# Shaping a nanobody against a VOC domain-containing protein

Our target is a VOC domain-containing protein from Actinoplanes sp. TBRC 11911.

Here is its sequence: MQILRTLVRIVVDSLDDSLPLFEDLTDTTGIRFPYREWQIGIAQDFLLVQIPAGTGPAWVIQALCVVDELSETLQTLTDGGAEILRGPTDVPSGRNIIARHSDGMVIEYLLPNADMAKLLQTAG

And here is the starting nanobody, numbered sequentially along the chain: DVQLVESGGGLVQPGGSLRLSCAASGDISDIVAMGWYRQAPGKQRELVATIASDGRTNYADSVKGRFTISRDNAKNTVYLQMNSLRPEDTAVYYCNALLMDEYLSIFNYWGQGTLVTVSS

The two are predicted to dock like this:
């Protein structure tokens, strides 16, 4: 089992202030869109979430780890004391697990499908 | 599942114009943004332009003032008007649809791509 790529999710106070910094750091043009009561910004491997007070989900995924295998990933997580919040389950980009680690971090583990694997290879 | 079908690519002289189209079909209710990316041979795929569900647009610096993204919601189709084309705009252009679920997971769907060649 290998982690092939890590994508970061960051809760921010203001996308207007934060997204340009990450666009500059990554030398990319970002995407911004609404979702429910939240504002989402994406620059390369960074996803920024602006959450109005009192509207956040029970937990926020802090990172997405792209893996080459899920059975050993699941075993490693459970042996390490992680709680499986969701999965393994099929999603449009492949098959994923969402886990809360013993330190409290919530991380998504994605085994990409063939289409997603191609995109990760070319980005990489 | 979401399917994206691009059209409108071709060969054009520098300074010319092309209009790309991307029709979305399938389970499209959860799309939060659509857009265009491009990939030249040996290079990474890069963002060109996006249009969010609320109508917000965004452009790469290299295309600002020359390219315009728009959307026809009735047809679930996005367009990229490309004016003042340059040889460095030569690439395969890919339509993208971005979806988000209640867990804040992001999912990308991609078209097959349409080739734009700007020949000097």

Every structure and binding outcome that follows is computed, and none is measured.

## 1. p.Val32Ile and p.Ser53Val

We begin with two binder replacements. Val32, in CDR1, rests against target Phe33, while Ser53, in CDR2, grazes target Pro34.

The double mutation is predicted to compromise affinity severely. No reliable binding pose emerges, so contacts cannot tell us why. The starting nanobody remains the current lead.

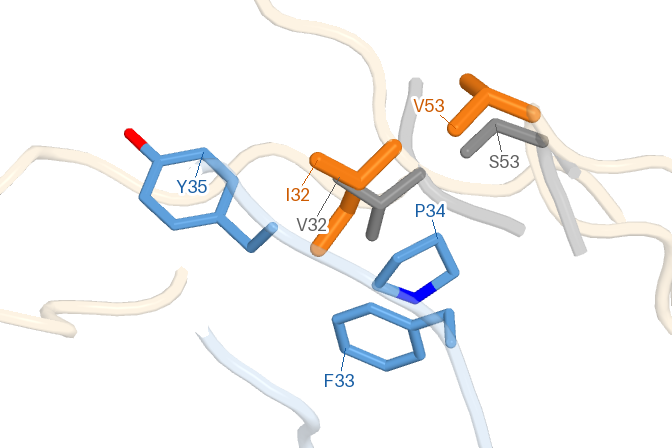
Here are p.Val32Ile and p.Ser53Val, old side chains gray and new ones orange, with target Phe33, Pro34 and Tyr35 in blue. Here and below, any dashes link polar atoms that lie close in one sampled model; the description keeps to bonds found in a majority of the models.

## 2. p.Val32Trp and p.Arg56Asp

Again we replace the valine on target Phe33, now together with binder Arg56, which lies against the similarly charged target Arg32.

According to the prediction, this pair makes the binder far worse at holding the target. The complex cannot be placed with confidence. Tryptophan may be too bulky, but either replacement could be responsible.

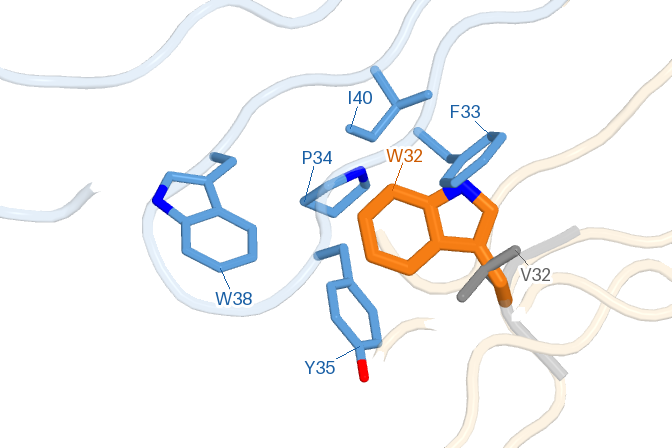
We see p.Val32Trp overlaid on the earlier pose, near target Phe33, Tyr35 and Ile40.

## 3. p.Asn58Thr and p.Ile106Leu

Binder Asn58 hydrogen-bonds to the backbone of target Gly30. Ile106, in CDR3, touches target Ile42 and Leu47.

The computed verdict on this pair: stabilizing for binding. This design becomes the current lead. Thr58 meets target Ile31 and Leu106 keeps target Ile42, although binder Leu104 loses its backbone hydrogen bond to target Arg9. Better nonpolar fit is plausible, but we cannot credit either replacement alone.

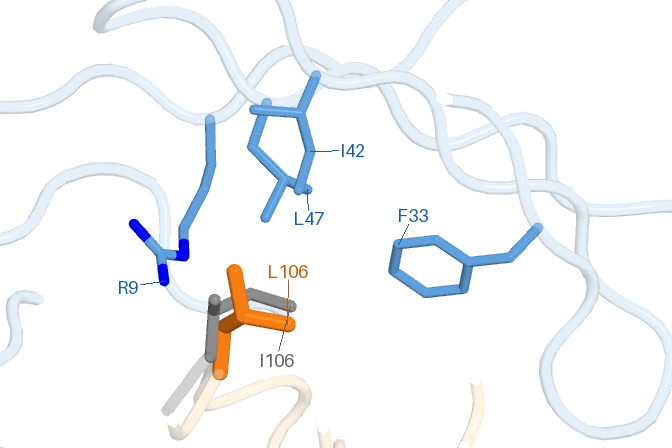
This is p.Ile106Leu among target Arg9, Phe33, Ile42 and Leu47.

## 4. p.Tyr103Leu

Now take binder Tyr103, which lies against target Trp59, Arg86 and Ile98.

The thing to know about p.Tyr103Leu is that it weakens the predicted interaction, so tyrosine stays. Leucine reaches the same partners, which suggests that a flat aromatic ring suits the tryptophan and arginine better than a branched chain does.

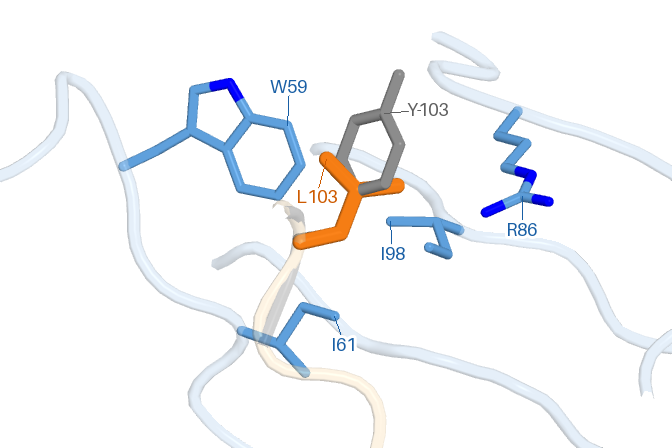
Target Trp59, Ile61, Arg86 and Ile98 surround p.Tyr103Leu.

## 5. p.Ile28Thr

Binder Ile28, in CDR1, has no lasting contact with the target.

A quick pass on this replacement: it seems binding-neutral in the prediction, and we keep the current lead. Threonine makes no steady contact either, probably explaining the indifference.

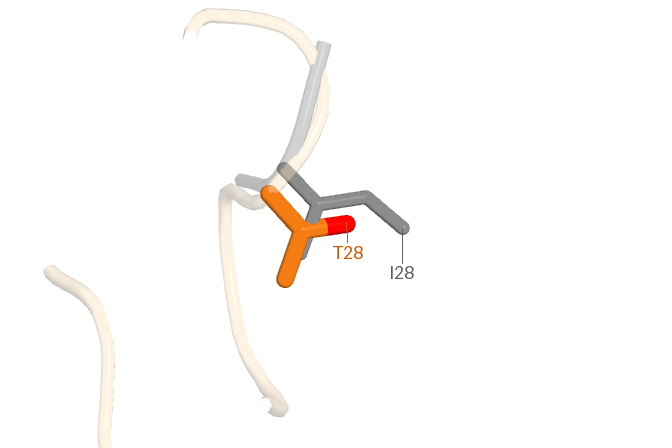
This is p.Ile28Thr, with no target residue near enough to draw.

## 6. p.Arg56Tyr and p.Ser105Arg

Binder Arg56 sits against target Arg32, and binder Ser105 hydrogen-bonds to target Glu108.

The double mutation compromises predicted affinity, and we leave it behind. Tyr56 still touches target Arg32. Arg105 presses on target Ile61, Ile98 and Glu108, but lacks the hydrogen bond and brings positive charge near target Arg86, both possible costs.

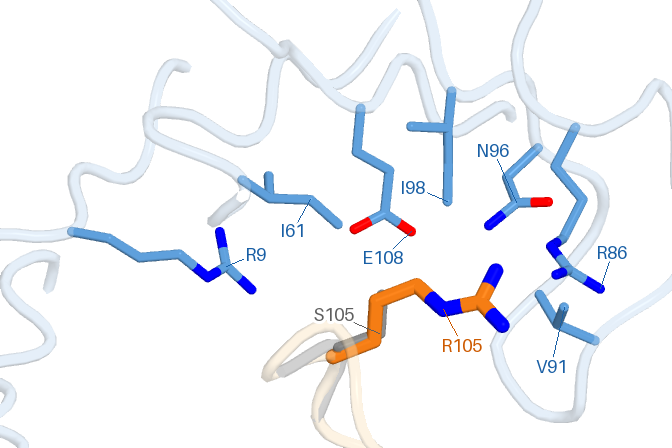
Here p.Ser105Arg appears with target Ile61, Arg86, Ile98 and Glu108.

## 7. p.Asp54Phe and p.Leu104Trp

Binder Asp54 touches target Pro34, while binder Leu104 nestles against target Tyr35, Trp38 and Val60.

According to the prediction, these replacements make the binder far worse at holding the target. Neither is kept. Two large rings may crowd the interface, but we have no trustworthy pose to check.

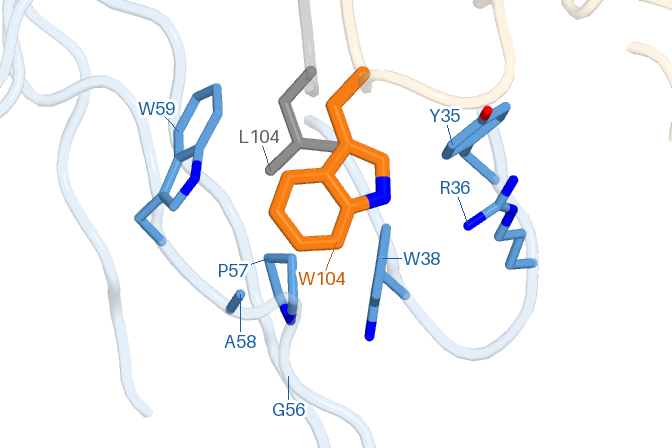
We see p.Leu104Trp overlaid on the earlier pose, near target Tyr35, Trp38 and Trp59.

## 8. p.Asn108Gly

Binder Asn108, late in CDR3, has no consistent partner on the target.

The computed verdict on this change: strongly stabilizing for binding. Glycine joins Thr58 and Leu106 in the current lead.

Gly108 itself only brushes target Asp115 and Leu119, so consider the binder's framework. Tyr37 now touches target Thr122, and Arg45 forms a backbone-to-backbone hydrogen bond with target Ala123, despite approaching the like charge of target Lys118. Some CDR3 contacts with target Val60, Val91 and Pro92 disappear. Perhaps glycine's small size and flexibility let the target's C-terminal end settle against the framework.

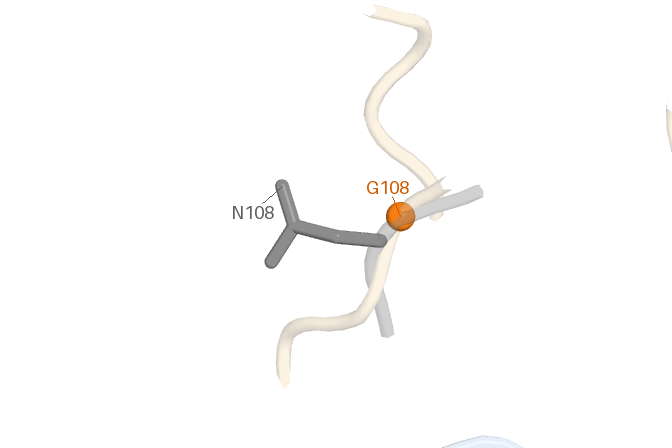
This is p.Asn108Gly, with no target residue close enough to include.

## 9. p.Phe107Leu

Next door, binder Phe107 rests on the target loop at Pro92 and Ser93.

The thing to know here is that leucine weakens the modelled interaction, so phenylalanine stays. The loop contacts survive, but binder Leu47 loses a backbone hydrogen bond to target Ala123, and binder Thr58 leaves target Thr29. The ring may help seat the whole nanobody.

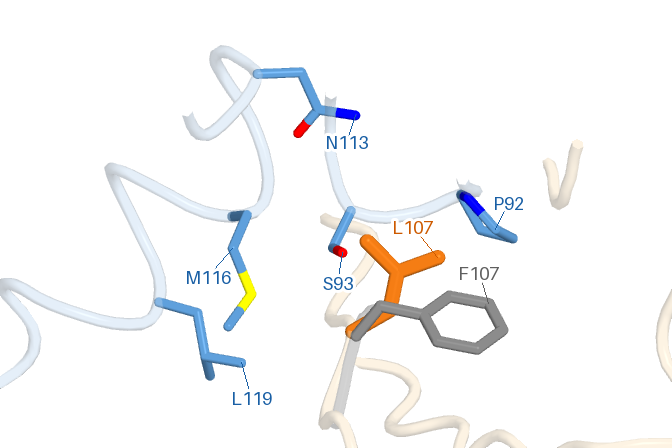
Target Pro92, Ser93, Met116 and Leu119 frame p.Phe107Leu.

## 10. p.Met100Phe and p.Leu106Met

Binder Met100 touches target Phe33, Tyr35 and Ile40, with a backbone hydrogen bond to that tyrosine. Binder Leu106 touches target Ile42 and Leu119.

A quick pass on this pair: it seems to hurt predicted binding, and we drop it. Phe100 adds target Leu47 but loses the hydrogen bond, while Met106 trades target Ile42 for Met116. Either loss could matter.

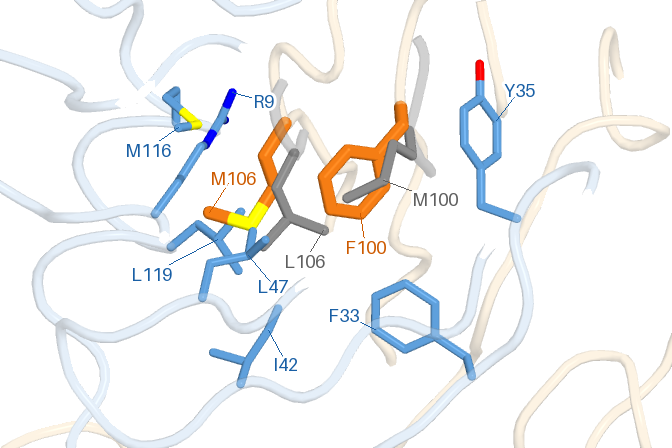
Here are p.Met100Phe and p.Leu106Met with target Phe33, Tyr35, Ile42 and Met116.

## 11. p.Ser53Gly and p.Gly108His

Both binder residues make only glancing contact, Ser53 with target Pro34 and Gly108 with target Asp115 and Leu119.

The double mutation sharply compromises predicted affinity, so the current lead stands. Gly53 has no steady partner. His108 touches target Met116 and Leu119, and its backbone hydrogen-bonds to target Ser93. Yet the framework loses its backbone bonds to target Ala123, which may outweigh those gains.

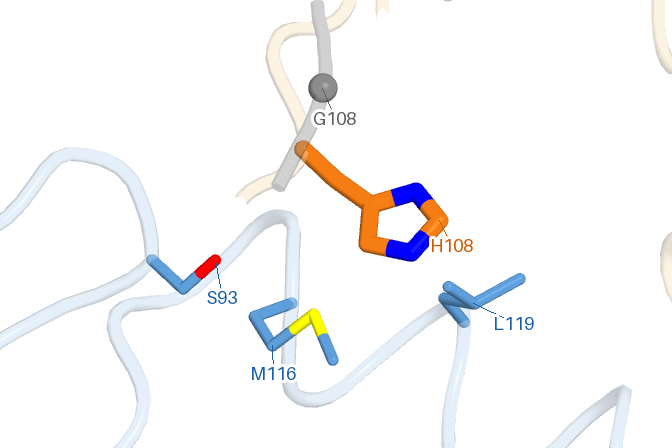
This view places p.Gly108His beside target Ser93, Met116 and Leu119.

## 12. p.Asp54Ala and p.Leu104Tyr

Binder Asp54 meets target Pro34. Binder Leu104 now touches target Tyr35, Trp38 and Val49, its backbone again bonded to target Arg9.

According to the prediction, this design is worse at holding the target, and we discard it. Ala54 keeps the proline contact. Tyr104 exchanges target Val49 for Arg36, and binder Glu102 loses its backbone hydrogen bond to target Tyr35. As in design 7, an aromatic at 104 may fit poorly, though neither design isolates it.

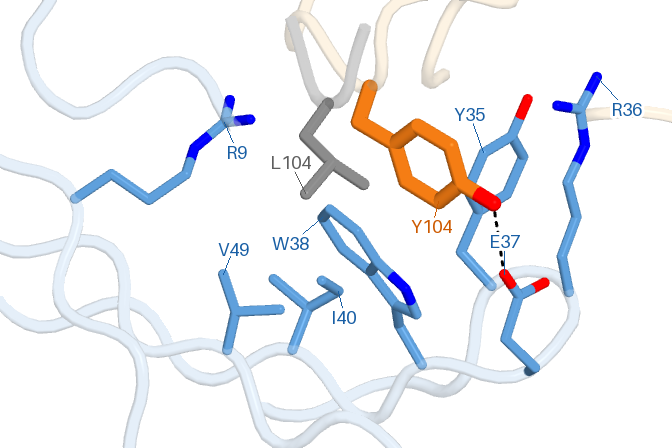
We see p.Leu104Tyr among target Arg9, Tyr35, Arg36, Trp38 and Val49.

## 13. p.Ala33Trp

Binder Ala33 only just reaches target Phe33.

The computed verdict on this replacement: destabilizing for binding, so alanine stays. Tryptophan lies against target Ile31 and Phe33, but binder Thr50 loses that isoleucine, and the framework's bonds to target Ala123 vanish. The added bulk probably shifts the binder.

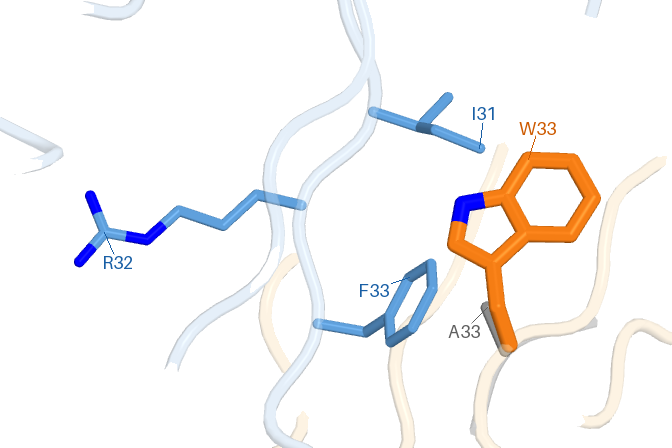
Here p.Ala33Trp faces target Ile31, Arg32 and Phe33.

## 14. p.Met100Val and p.Phe107Val

We return to binder Met100, on target Phe33, Tyr35 and Ile40, and binder Phe107, on target Pro92 and Ser93.

The thing to know about these valines is that they weaken the predicted interaction. Neither carries forward. Val100 keeps its neighbours but loses the backbone bond to target Tyr35, as does binder Glu102, and Val107 misses target Ser93. Short, beta-branched side chains may support this loop less well.

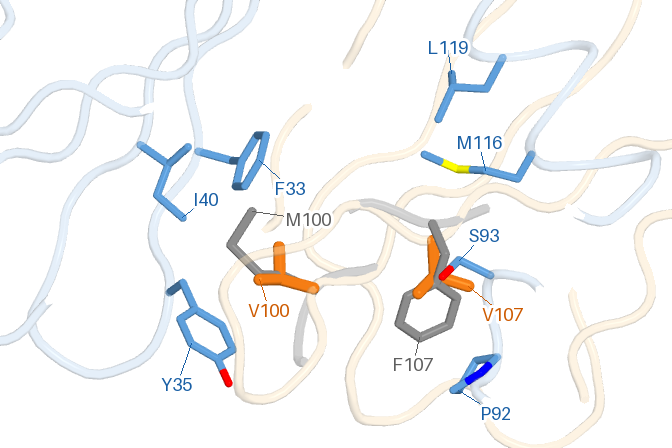
These are p.Met100Val and p.Phe107Val with target Phe33, Tyr35, Pro92 and Ser93.

## 15. p.Arg56Gln and p.Asn96Leu

Binder Arg56 still faces target Arg32, and binder Asn96 skims target Leu119.

A quick pass on the pair: it seems binding-neutral as modelled, leaving the current lead in place. Gln56 hydrogen-bonds to target Arg32, and Leu96 settles onto target Leu119. Binder Leu47, however, loses its bond to target Ala123, so gains and losses may cancel.

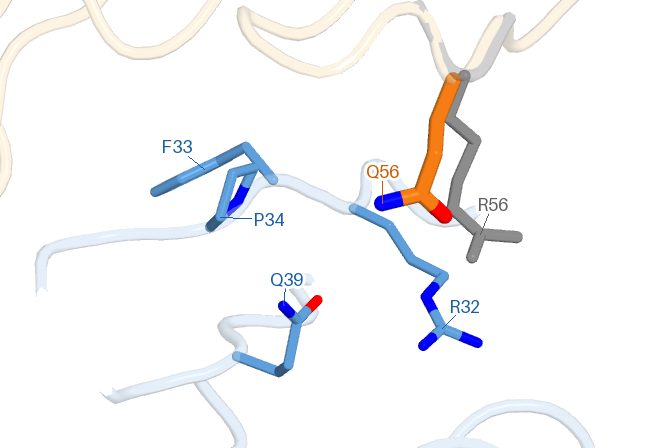
This is p.Arg56Gln near target Arg32, Phe33, Pro34 and Gln39.

## 16. p.Tyr103Leu and p.Gly108Gln

Binder Tyr103 touches target Trp59, Arg86 and Ile98, now also hydrogen-bonding to the arginine. Binder Gly108 brushes target Asp115 and Leu119.

The double mutation is expected to compromise affinity greatly, and we set it aside. Leu103 loses the hydrogen bond and the isoleucine, Gln108 merely grazes target Pro92, and binder Tyr37 and Arg45 release target Thr122 and Ala123. Since p.Tyr103Leu alone costs less in design 4, on an earlier lead, losing glycine likely adds to the damage.

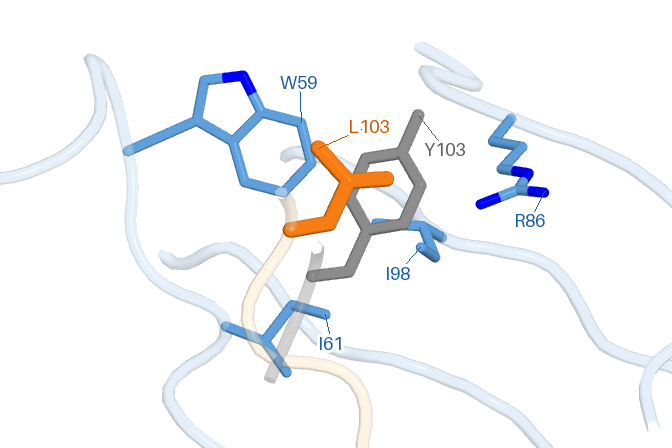
Here p.Tyr103Leu sits among target Trp59, Ile61, Arg86 and Ile98.

## What this target wants

The best design carries p.Asn58Thr, p.Ile106Leu and p.Asn108Gly. Its interface is confidently modelled, and its predicted binding is far better than the starting nanobody's.

Here is its sequence: DVQLVESGGGLVQPGGSLRLSCAASGDISDIVAMGWYRQAPGKQRELVATIASDGRTTYADSVKGRFTISRDNAKNTVYLQMNSLRPEDTAVYYCNALLMDEYLSLFGYWGQGTLVTVSS

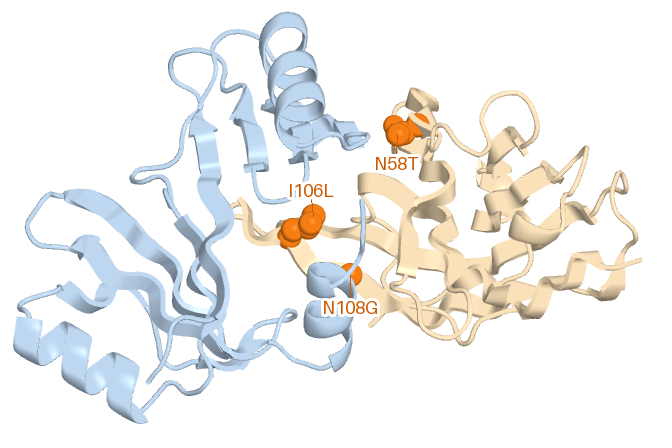
The whole complex shows the target in pale blue and the binder in pale orange, with the replaced side chains as orange spheres.

So, the predictions favor a largely hydrophobic CDR3 with closely matched shapes. They favor flexible methionine at binder position 100 against target Phe33, Tyr35 and Ile40, leucine at 104 by target Trp38, and leucine at 106 by target Ile42. Small, polar Ser105 supplies a hydrogen bond to target Glu108. These preferences, like threonine at 58, rest on paired replacements.

Single replacements make a firmer case for aromatic rings at binder position 103, against target Trp59 and Arg86, and at 107, against target Pro92. Above all, the predictions favor glycine at 108, apparently because it lets the framework's Tyr37, Arg45 and Leu47 hold the target's tail.

They disfavor tryptophan at binder position 33 and, less certainly, extra bulk at 32, 104, 105 and 108. A new local contact is a poor bargain in these models when the backbone hydrogen bonds to target Tyr35 or Ala123 are the price.